# Fitting a minibinder to a bacterial nuclease

On one face of a putative bacterial pre-16S rRNA nuclease, strands and loops present a patch of hydrophobic side chains with acidic residues beside it. Neighbouring helices add a mixture of charged and nonpolar groups. This is the surface covered by our binder, a three-helix protein of 66 residues.

Target sequence: MSYFVIEPKDYNLRFMRKTAKLEYYLGLDYGRSKVGLAVADSETKIAFAHKTIYNNKNFIETLRGIVKEEQIDRIIIGKLNYAGENKKAFEAEEIGETLEKELGIAVEYQEEMFSTKMAENNLKERGAKKIKKLDNQEAARIILQSWLDKSEK

Starting binder: PSYSDYGVEERRELRRVVKWVKDTVDEEGPGARERAIREGVEYLLEFINYPAEEIEETVRSMLAQL

A model of the two together, with the target as the first chain:
Amino acid sequence: MSYFVIEPKDYNLRFMRKTAKLEYYLGLDYGRSKVGLAVADSETKIAFAHKTIYNNKNFIETLRGIVKEEQIDRIIIGKLNYAGENKKAFEAEEIGETLEKELGIAVEYQEEMFSTKMAENNLKERGAKKIKKLDNQEAARIILQSWLDKSEK
Amino acid sequence: PSYSDYGVEERRELRRVVKWVKDTVDEEGPGARERAIREGVEYLLEFINYPAEEIEETVRSMLAQL
Repeated sequence: MSYFVIEPKDYNLRFMRKTAKLEYYLGLDYGRSKVGLAVADSETKIAFAHKTIYNNKNFIETLRGIVKEEQIDRIIIGKLNYAGENKKAFEAEEIGETLEKELGIAVEYQEEMFSTKMAENNLKERGAKKIKKLDNQEAARIILQSWLDKSEK
Repeated sequence: PSYSDYGVEERRELRRVVKWVKDTVDEEGPGARERAIREGVEYLLEFINYPAEEIEETVRSMLAQL
């Protein structure tokens, strides 16, 4: 029956639309010089790479604007827990505490096992020209999607 | 245009269409992909003021992330 659509019982994009409140999520790949951002919502539960921003003195205020614009309810921060990566894990927890305080927003942590390496490999397969520019966004997408997949069910 | 160049509401509709295309292909098989993309783009034209070709490129780019 794979090609049979005589009377799709309201099987149409217009009937997929929901008017109920959505929750919006921001995935965050926190790096020393750049921060990757990804967005998702509770309806589709699919993460998409969004932006890469600079980790400079204006970072918090830049993120505040994005959180407001995207109506973010929760930030998901990647956290590396490898042996030898404890410094990066502390940096993730430290920035997460700062974001909770400064933005008043819920923060959760997602173990980002190999997310940066996976992002680089995905981008290489799609085009090497932009890897450095886009790898943070893709890492953020992988982090956020992993979190979504765990909370599904 | 890339996904981030769209407005917030446009990005919401893009995500819904991409999910719908994925679900349609999962249910009906790969032969439904091109039809689902065409129908999704037609739907998006009601909300997005870009040419259909550019919207299609965006939808295909988003599908490639899946």

Every structure and outcome here comes from computation, and none has been checked by experiment. Each mutant is compared with the parent, the best design up to that point. Swaps are always in the binder, and so is any residue not marked as the target's.

## 1. Y3F and A52P

Problem: What comes of pairing Y3F, in the opening loop, with A52P in helix 3?

Solution: A predicted gain, and both swaps carry forward. Phe3 rests against target Val39 and Phe48 as Tyr3 did, though Ser4 loses a hydrogen bond to the backbone of target His50. Dropping the hydroxyl may suit this oily patch. Pro52 makes no lasting contact, but its contribution cannot be separated out.

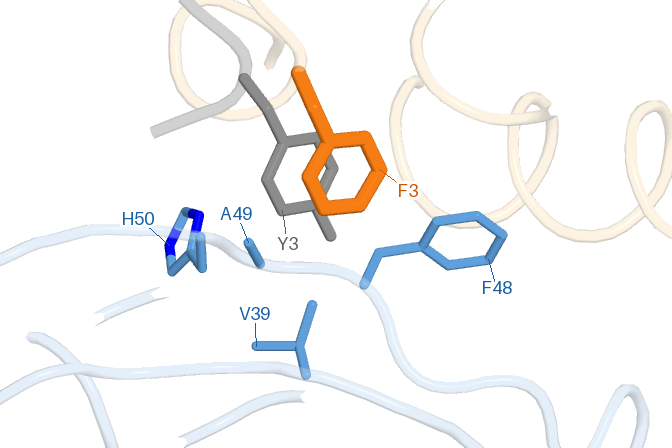
Y3F, with the old side chain in gray, the new one in orange, and target Val39, Phe48 and His50 in blue. Throughout, dashed lines are the polar contacts of just the one model drawn; some don't hold up in repeat predictions, and the text doesn't count them.

## 2. R11L

Problem: How does helix 1 take R11L?

Solution: The predicted loss is large. Arg11 lies against target His50 and forms a salt bridge with target Glu70, while leucine only grazes them. Ser4 also slips off the target. Leucine probably lacks both the reach and the charge this site calls for.

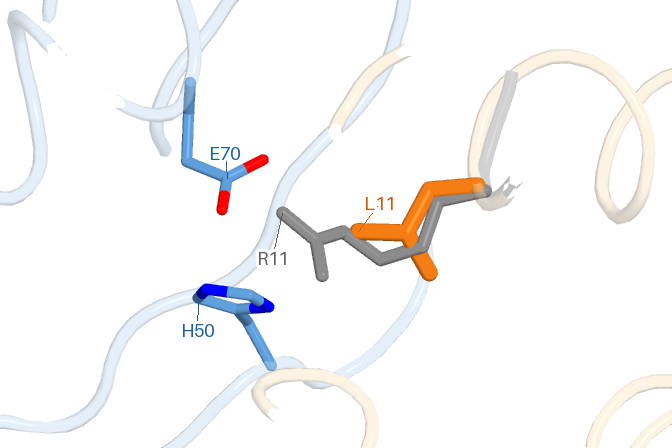
R11L beside target His50 and Glu70.

## 3. S4I and E27L

Problem: What do S4I in the opening loop and E27L in helix 1 do together?

Solution: They bring a large predicted loss. Ile4 keeps serine's contacts with target His50 and Lys51, and Leu27 finds a new one with target Tyr11. Arg11, however, comes off target His50, which may matter more than the added hydrophobic contact.

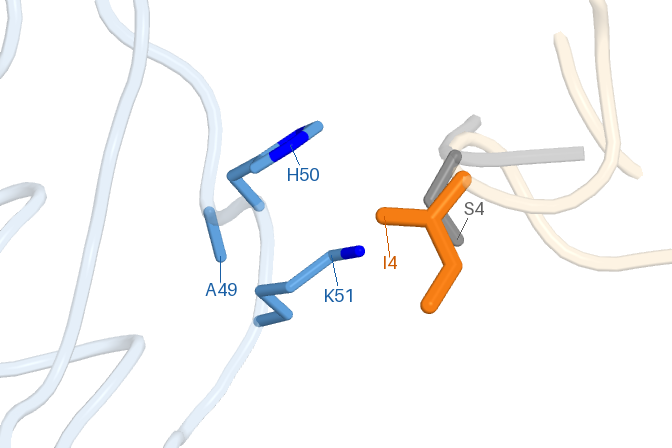
S4I with target Ala49, His50 and Lys51.

## 4. R12L, R15I and V17E

Problem: What if helix 1 carries R12L, R15I and V17E?

Solution: This mutant shows a large predicted loss. In the parent, Arg12 touches target Leu22, while Arg15 pairs with target Asp41 and leans on target Phe48. The mutant cannot be placed reliably, so its contacts are unknown. Removing two positive charges and adding a negative one plausibly suits this acidic surface poorly.

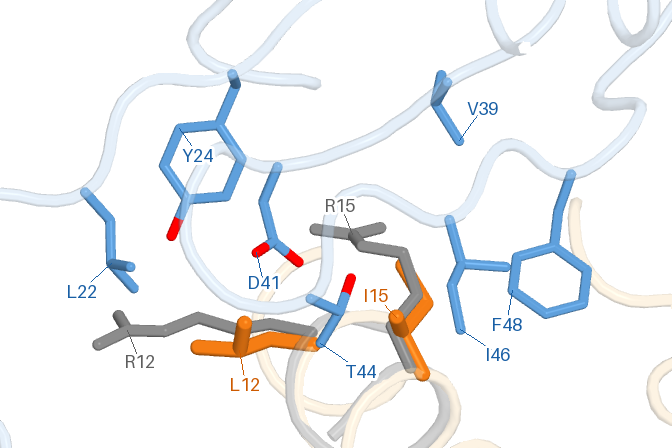
R15I and R12L with target Leu22, Asp41 and Phe48.

## 5. Q65W

Problem: Near the end of helix 3, what is the effect of Q65W?

Solution: A loss is predicted. Gln65 hydrogen-bonds to the backbone of target Ala49, and its own backbone bonds to target Arg141. Tryptophan gives up both links and settles against target Asn122, Leu123, Arg126 and Glu138. The broad ring apparently does not make up for those polar anchors.

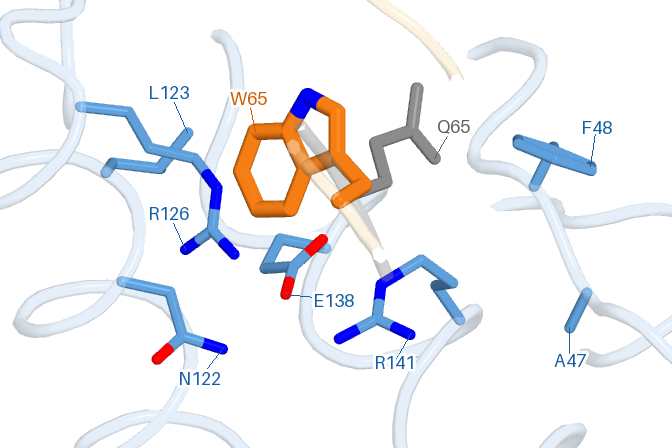
Q65W among target Asn122, Leu123, Arg126, Glu138 and Arg141.

## 6. K19Y, E39Y and A64D

Problem: How does one swap per helix fare, with K19Y, E39Y and A64D?

Solution: The result is a large predicted loss. Tyr19 keeps lysine's contacts with target Thr44 and Ile46 and adds target Met16, while Tyr39 newly engages target Asp10. Asp64 mostly loses alanine's contact with target Arg126. Since contacts are mainly gained, they do not explain the outcome.

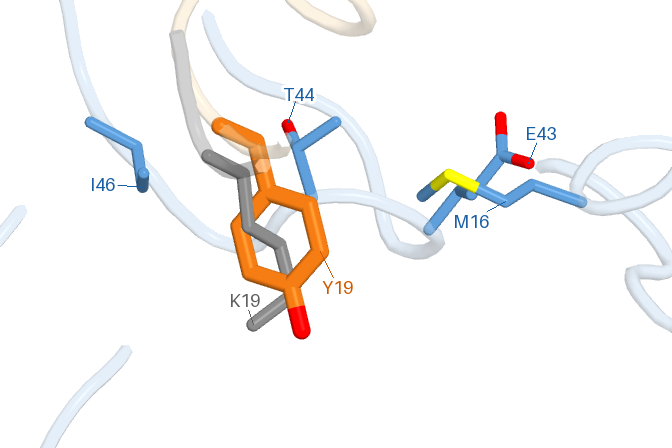
K19Y near target Met16, Thr44 and Ile46.

## 7. R35E and N49D

Problem: What follows from R35E in helix 2 and N49D in the loop after it?

Solution: The prediction is essentially unchanged, and the parent stays. Neither position holds a contact with the target before or after, which may be why the extra negative charge is tolerated.

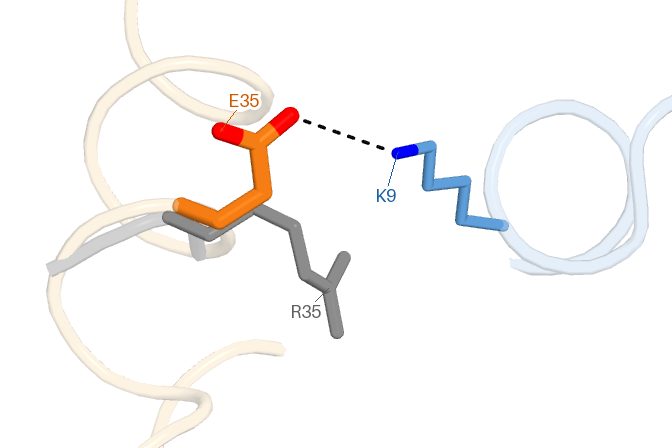
R35E shown with target Lys9.

## 8. R16E

Problem: What does reversing a charge in helix 1 with R16E do?

Solution: It causes a large predicted loss. Arg16 forms a salt bridge with target Glu43, and the swap puts one acid close to another. Glu16 does pair with target Lys18, but that seems too little to offset the lost bridge and the likely repulsion.

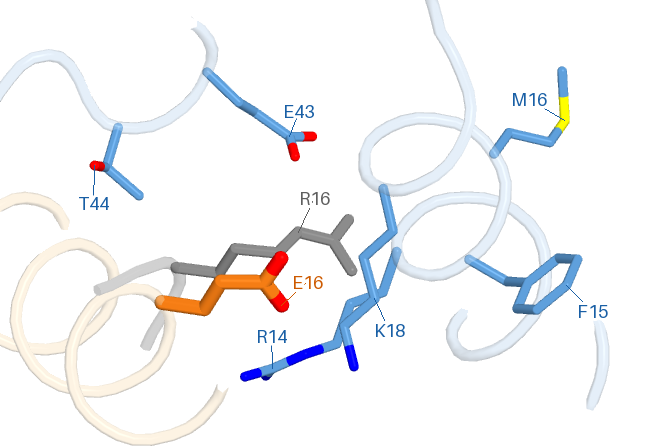
R16E with target Lys18 and Glu43.

## 9. E39M and L66W

Problem: How do E39M in helix 2 and L66W at the chain's end compare with the parent?

Solution: Together they give a large predicted loss. Leu66 sits against both Ile46 and Phe48 of the target, whereas tryptophan keeps only the isoleucine. Met39 just brushes target Glu7 and Lys9, where glutamate had no stable partner. The bulky ring may fit the hydrophobic patch badly, though neither swap is tested alone.

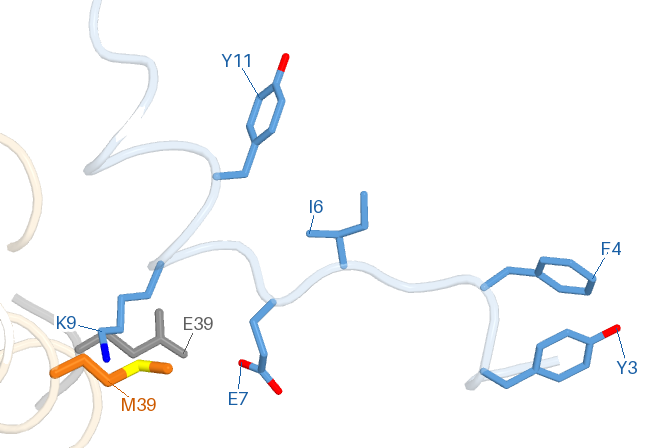
E39M near target Glu7, Lys9 and Tyr11.

## 10. R16N and Y43W

Problem: Where does R16N in helix 1 lead when joined by Y43W in helix 2?

Solution: To a predicted loss. Asn16 touches target Phe15 but gives up the salt bridge to target Glu43. Trp43 meets target Pro8 and Asn12, whereas tyrosine only skimmed target Tyr11. Given R16E, the missing positive charge is the likelier cause.

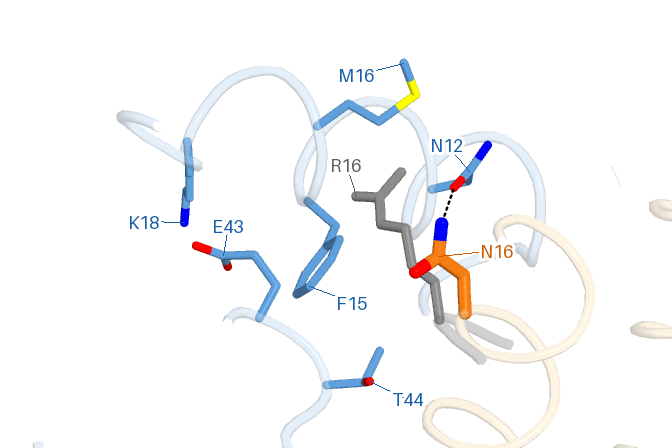
R16N beside target Phe15, Met16 and Glu43.

## 11. V8K, R38Q and E39V

Problem: What happens with V8K in helix 1, plus R38Q and E39V in helix 2?

Solution: The mutant registers a predicted loss. Lys8 keeps valine's contact with target Glu70 and adds hydrogen bonds to target Tyr24 and Gln71. Val39 newly reaches target Asp10, and position 38 remains uninvolved. The binder also shifts, but the added contacts offer no clear reason for the result.

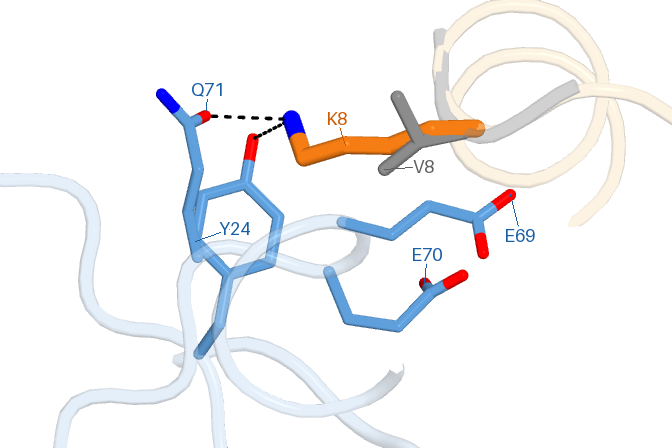
V8K with target Tyr24, Glu70 and Gln71.

## 12. W20K

Problem: What does W20K, an aromatic traded for a lysine in helix 1, produce?

Solution: It produces a predicted gain and joins the parent. Trp20 lay against target Arg14 and Phe15, while Lys20 makes only glancing contact with target Asp10. The binder repositions, and Arg12 leaves target Leu22 to hydrogen-bond with target Gln71 and the backbone of target Glu70.

The benefit may therefore be indirect: removing a large ring could let helix 1 settle where another side chain finds better partners.

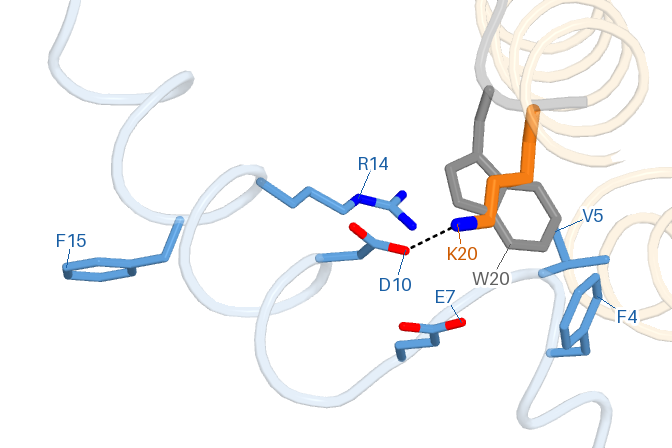
W20K near target Asp10, Arg14 and Phe15.

## 13. K19R

Problem: How does K19R in helix 1 affect the design?

Solution: The prediction stays about level, so lysine remains. Arg19 preserves the contacts with target Thr44 and Ile46, reaches target Met16 and bonds to the backbone of target Thr44. Either long, basic side chain seems adequate here, and the extra contacts bring no evident advantage.

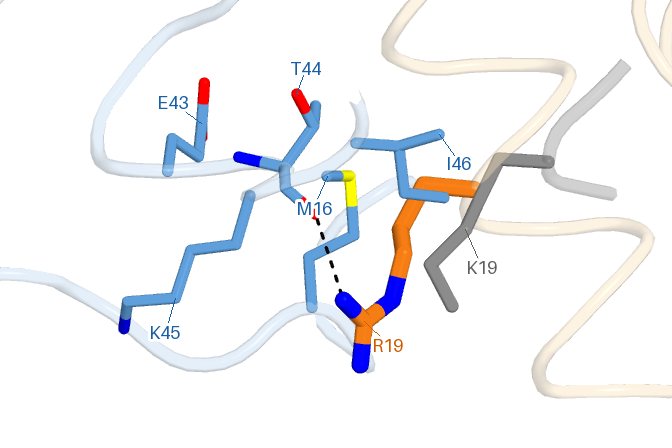
K19R alongside target Met16, Thr44 and Ile46.

## 14. R11K and K19E

Problem: What is the outcome of R11K with K19E, both in helix 1?

Solution: A large loss is predicted. Lys11 keeps the salt bridge to target Glu70 but loses arginine's contact with target His50. Glu19 still touches target Thr44 and Ile46. The binder moves, and Arg12 loses its hydrogen bonds. The cause could be the absence of arginine's flat head group, the new acid near an acidic target loop, or both.

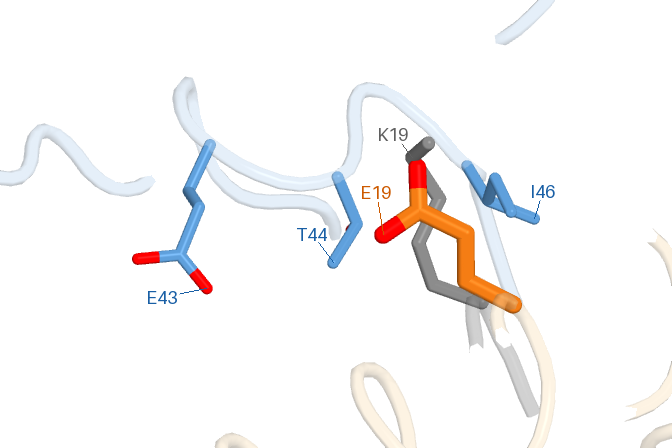
K19E with target Glu43, Thr44 and Ile46.

## 15. R11N, Y43F and A64F

Problem: What do R11N, Y43F and A64F, in helices 1, 2 and 3, add up to?

Solution: They amount to a large predicted loss. Asn11 loses target His50 and hardly reaches target Glu70, and Arg12's hydrogen bonds vanish as the binder shifts. Phe64 contacts target Arg126 more fully than alanine did, while position 43 goes from no stable contact to grazing target Ile6. The earlier R11L result makes position 11 the leading suspect.

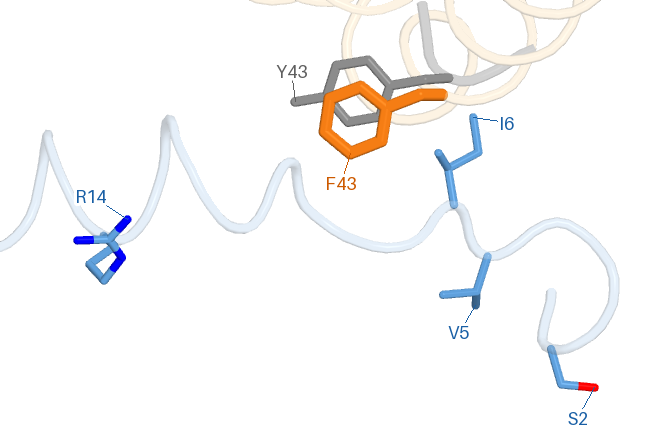
Y43F near target Val5, Ile6 and Arg14.

## 16. E13L, F47Y and L66V

Problem: What comes of E13L in helix 1, F47Y in helix 2 and L66V at the chain's end?

Solution: The trio yields a predicted gain and is carried forward. Leu13 gives up a salt bridge with target Arg14 and only brushes target Asn12. Tyr47 picks up faint contact with target Pro8 and Lys9, and Val66 keeps leucine's hold on target Ile46 and Phe48. The binder shifts, but these contacts do not account for the gain, and no single swap can be credited.

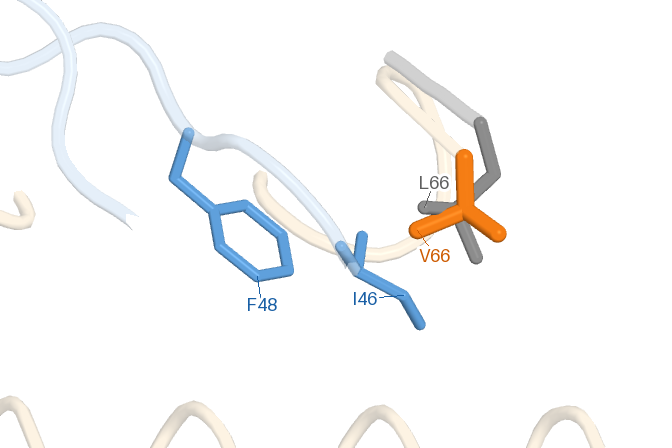
L66V beside target Ile46 and Phe48.

## 17. E9D and Q65M

Problem: How does the design respond to E9D in helix 1 and Q65M in helix 3?

Solution: With a predicted loss. Position 9 has no lasting contact in either form. Met65 still lies against target Arg141, but the hydrogen bonds to that residue and to the backbone of target Ala49 are gone. This echoes Q65W and suggests that glutamine's amide matters more than its size.

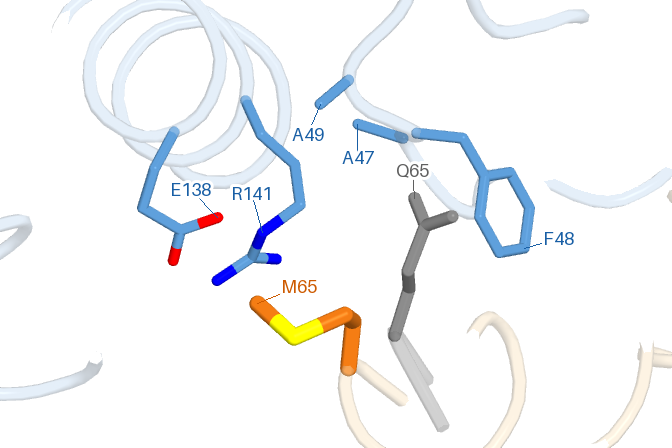
Q65M with target Ala49 and Arg141.

## 18. F3L and R16Y

Problem: What if F3L in the opening loop accompanies R16Y in helix 1?

Solution: The predicted loss is a large one. Leu3 keeps target Phe48 but lets go of target Val39. Tyr16 turns to target Ile6 and Asp10, leaving target Phe15 and Met16 and the salt bridge with target Glu43. As the binder moves, Ser4 and Arg11 both lose target His50. Either swap could be responsible.

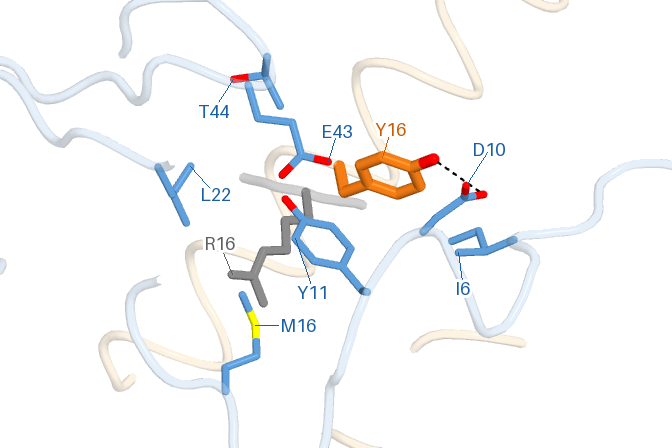
R16Y among target Ile6, Asp10, Met16 and Glu43.

## 19. R12Y, R15W and R16Y

Problem: How does helix 1 fare with the aromatic swaps R12Y, R15W and R16Y?

Solution: It takes a large predicted loss. The parent's arginines supply hydrogen bonds to target Glu70 and Gln71 and salt bridges to target Asp41 and Glu43. No dependable placement emerges for the mutant, so its contacts cannot be read. Neutral rings presumably cannot stand in for this charged network.

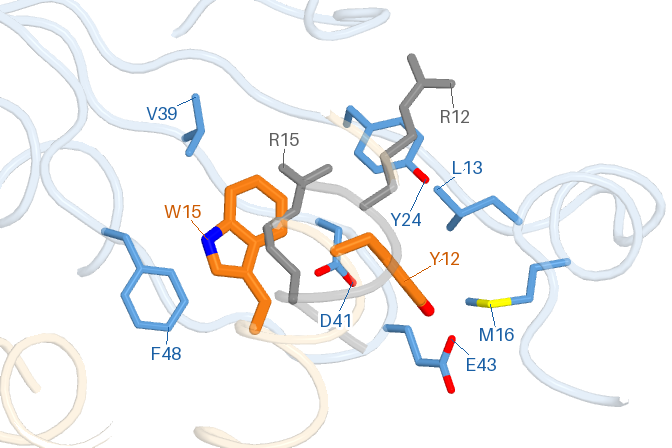
R12Y and R15W with target Tyr24, Asp41 and Phe48.

## What this target wants from a binder

The best design is mutant 16, which carries Y3F, E13L, W20K, F47Y, A52P and L66V. It represents a large predicted gain over the start, and its interface is modelled with confidence.

Final binder: PSFSDYGVEERRLLRRVVKKVKDTVDEEGPGARERAIREGVEYLLEYINYPPEEIEETVRSMLAQV

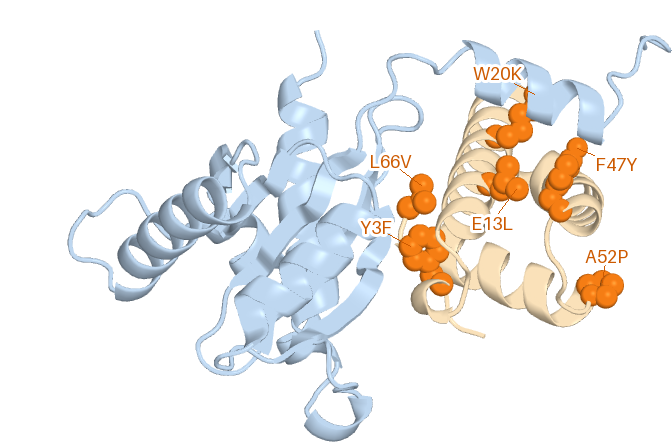
The final complex, with the target in pale blue, the binder in pale orange and the side chains that differ from the start as orange spheres.

The predictions favor a row of arginines on helix 1. Arg11, Arg15 and Arg16 pair with target Glu70, Asp41 and Glu43 respectively, while Arg12 hydrogen-bonds to target Gln71 and the backbone of target Glu70. Each also rests against a ring on the target, so shape probably counts alongside charge. Single swaps support Arg11 and Arg16, whereas the evidence for Arg12 and Arg15 comes only from combinations.

They also favor hydrophobic side chains around target Phe48, supplied by Phe3, Val18, Met62 and Val66. An aromatic ring at position 3 extends to target Val39, and valine or leucine at 66 also covers target Ile46. At the edges, the preferred design has a small, polar Ser4 by target His50, a hydrogen-bonding Gln65 by target Ala49, and Lys19 by target Thr44, where arginine does about as well. Val8 and Tyr43 add contacts with the target's helices, and lysine is favored over tryptophan at position 20.

The predictions argue against stripping out the interface arginines, placing an acid beside target Glu43, or trading Gln65's hydrogen bonds for hydrophobic contact. Extra contacts alone are a poor guide on this surface: several mutants add them and still show a predicted loss.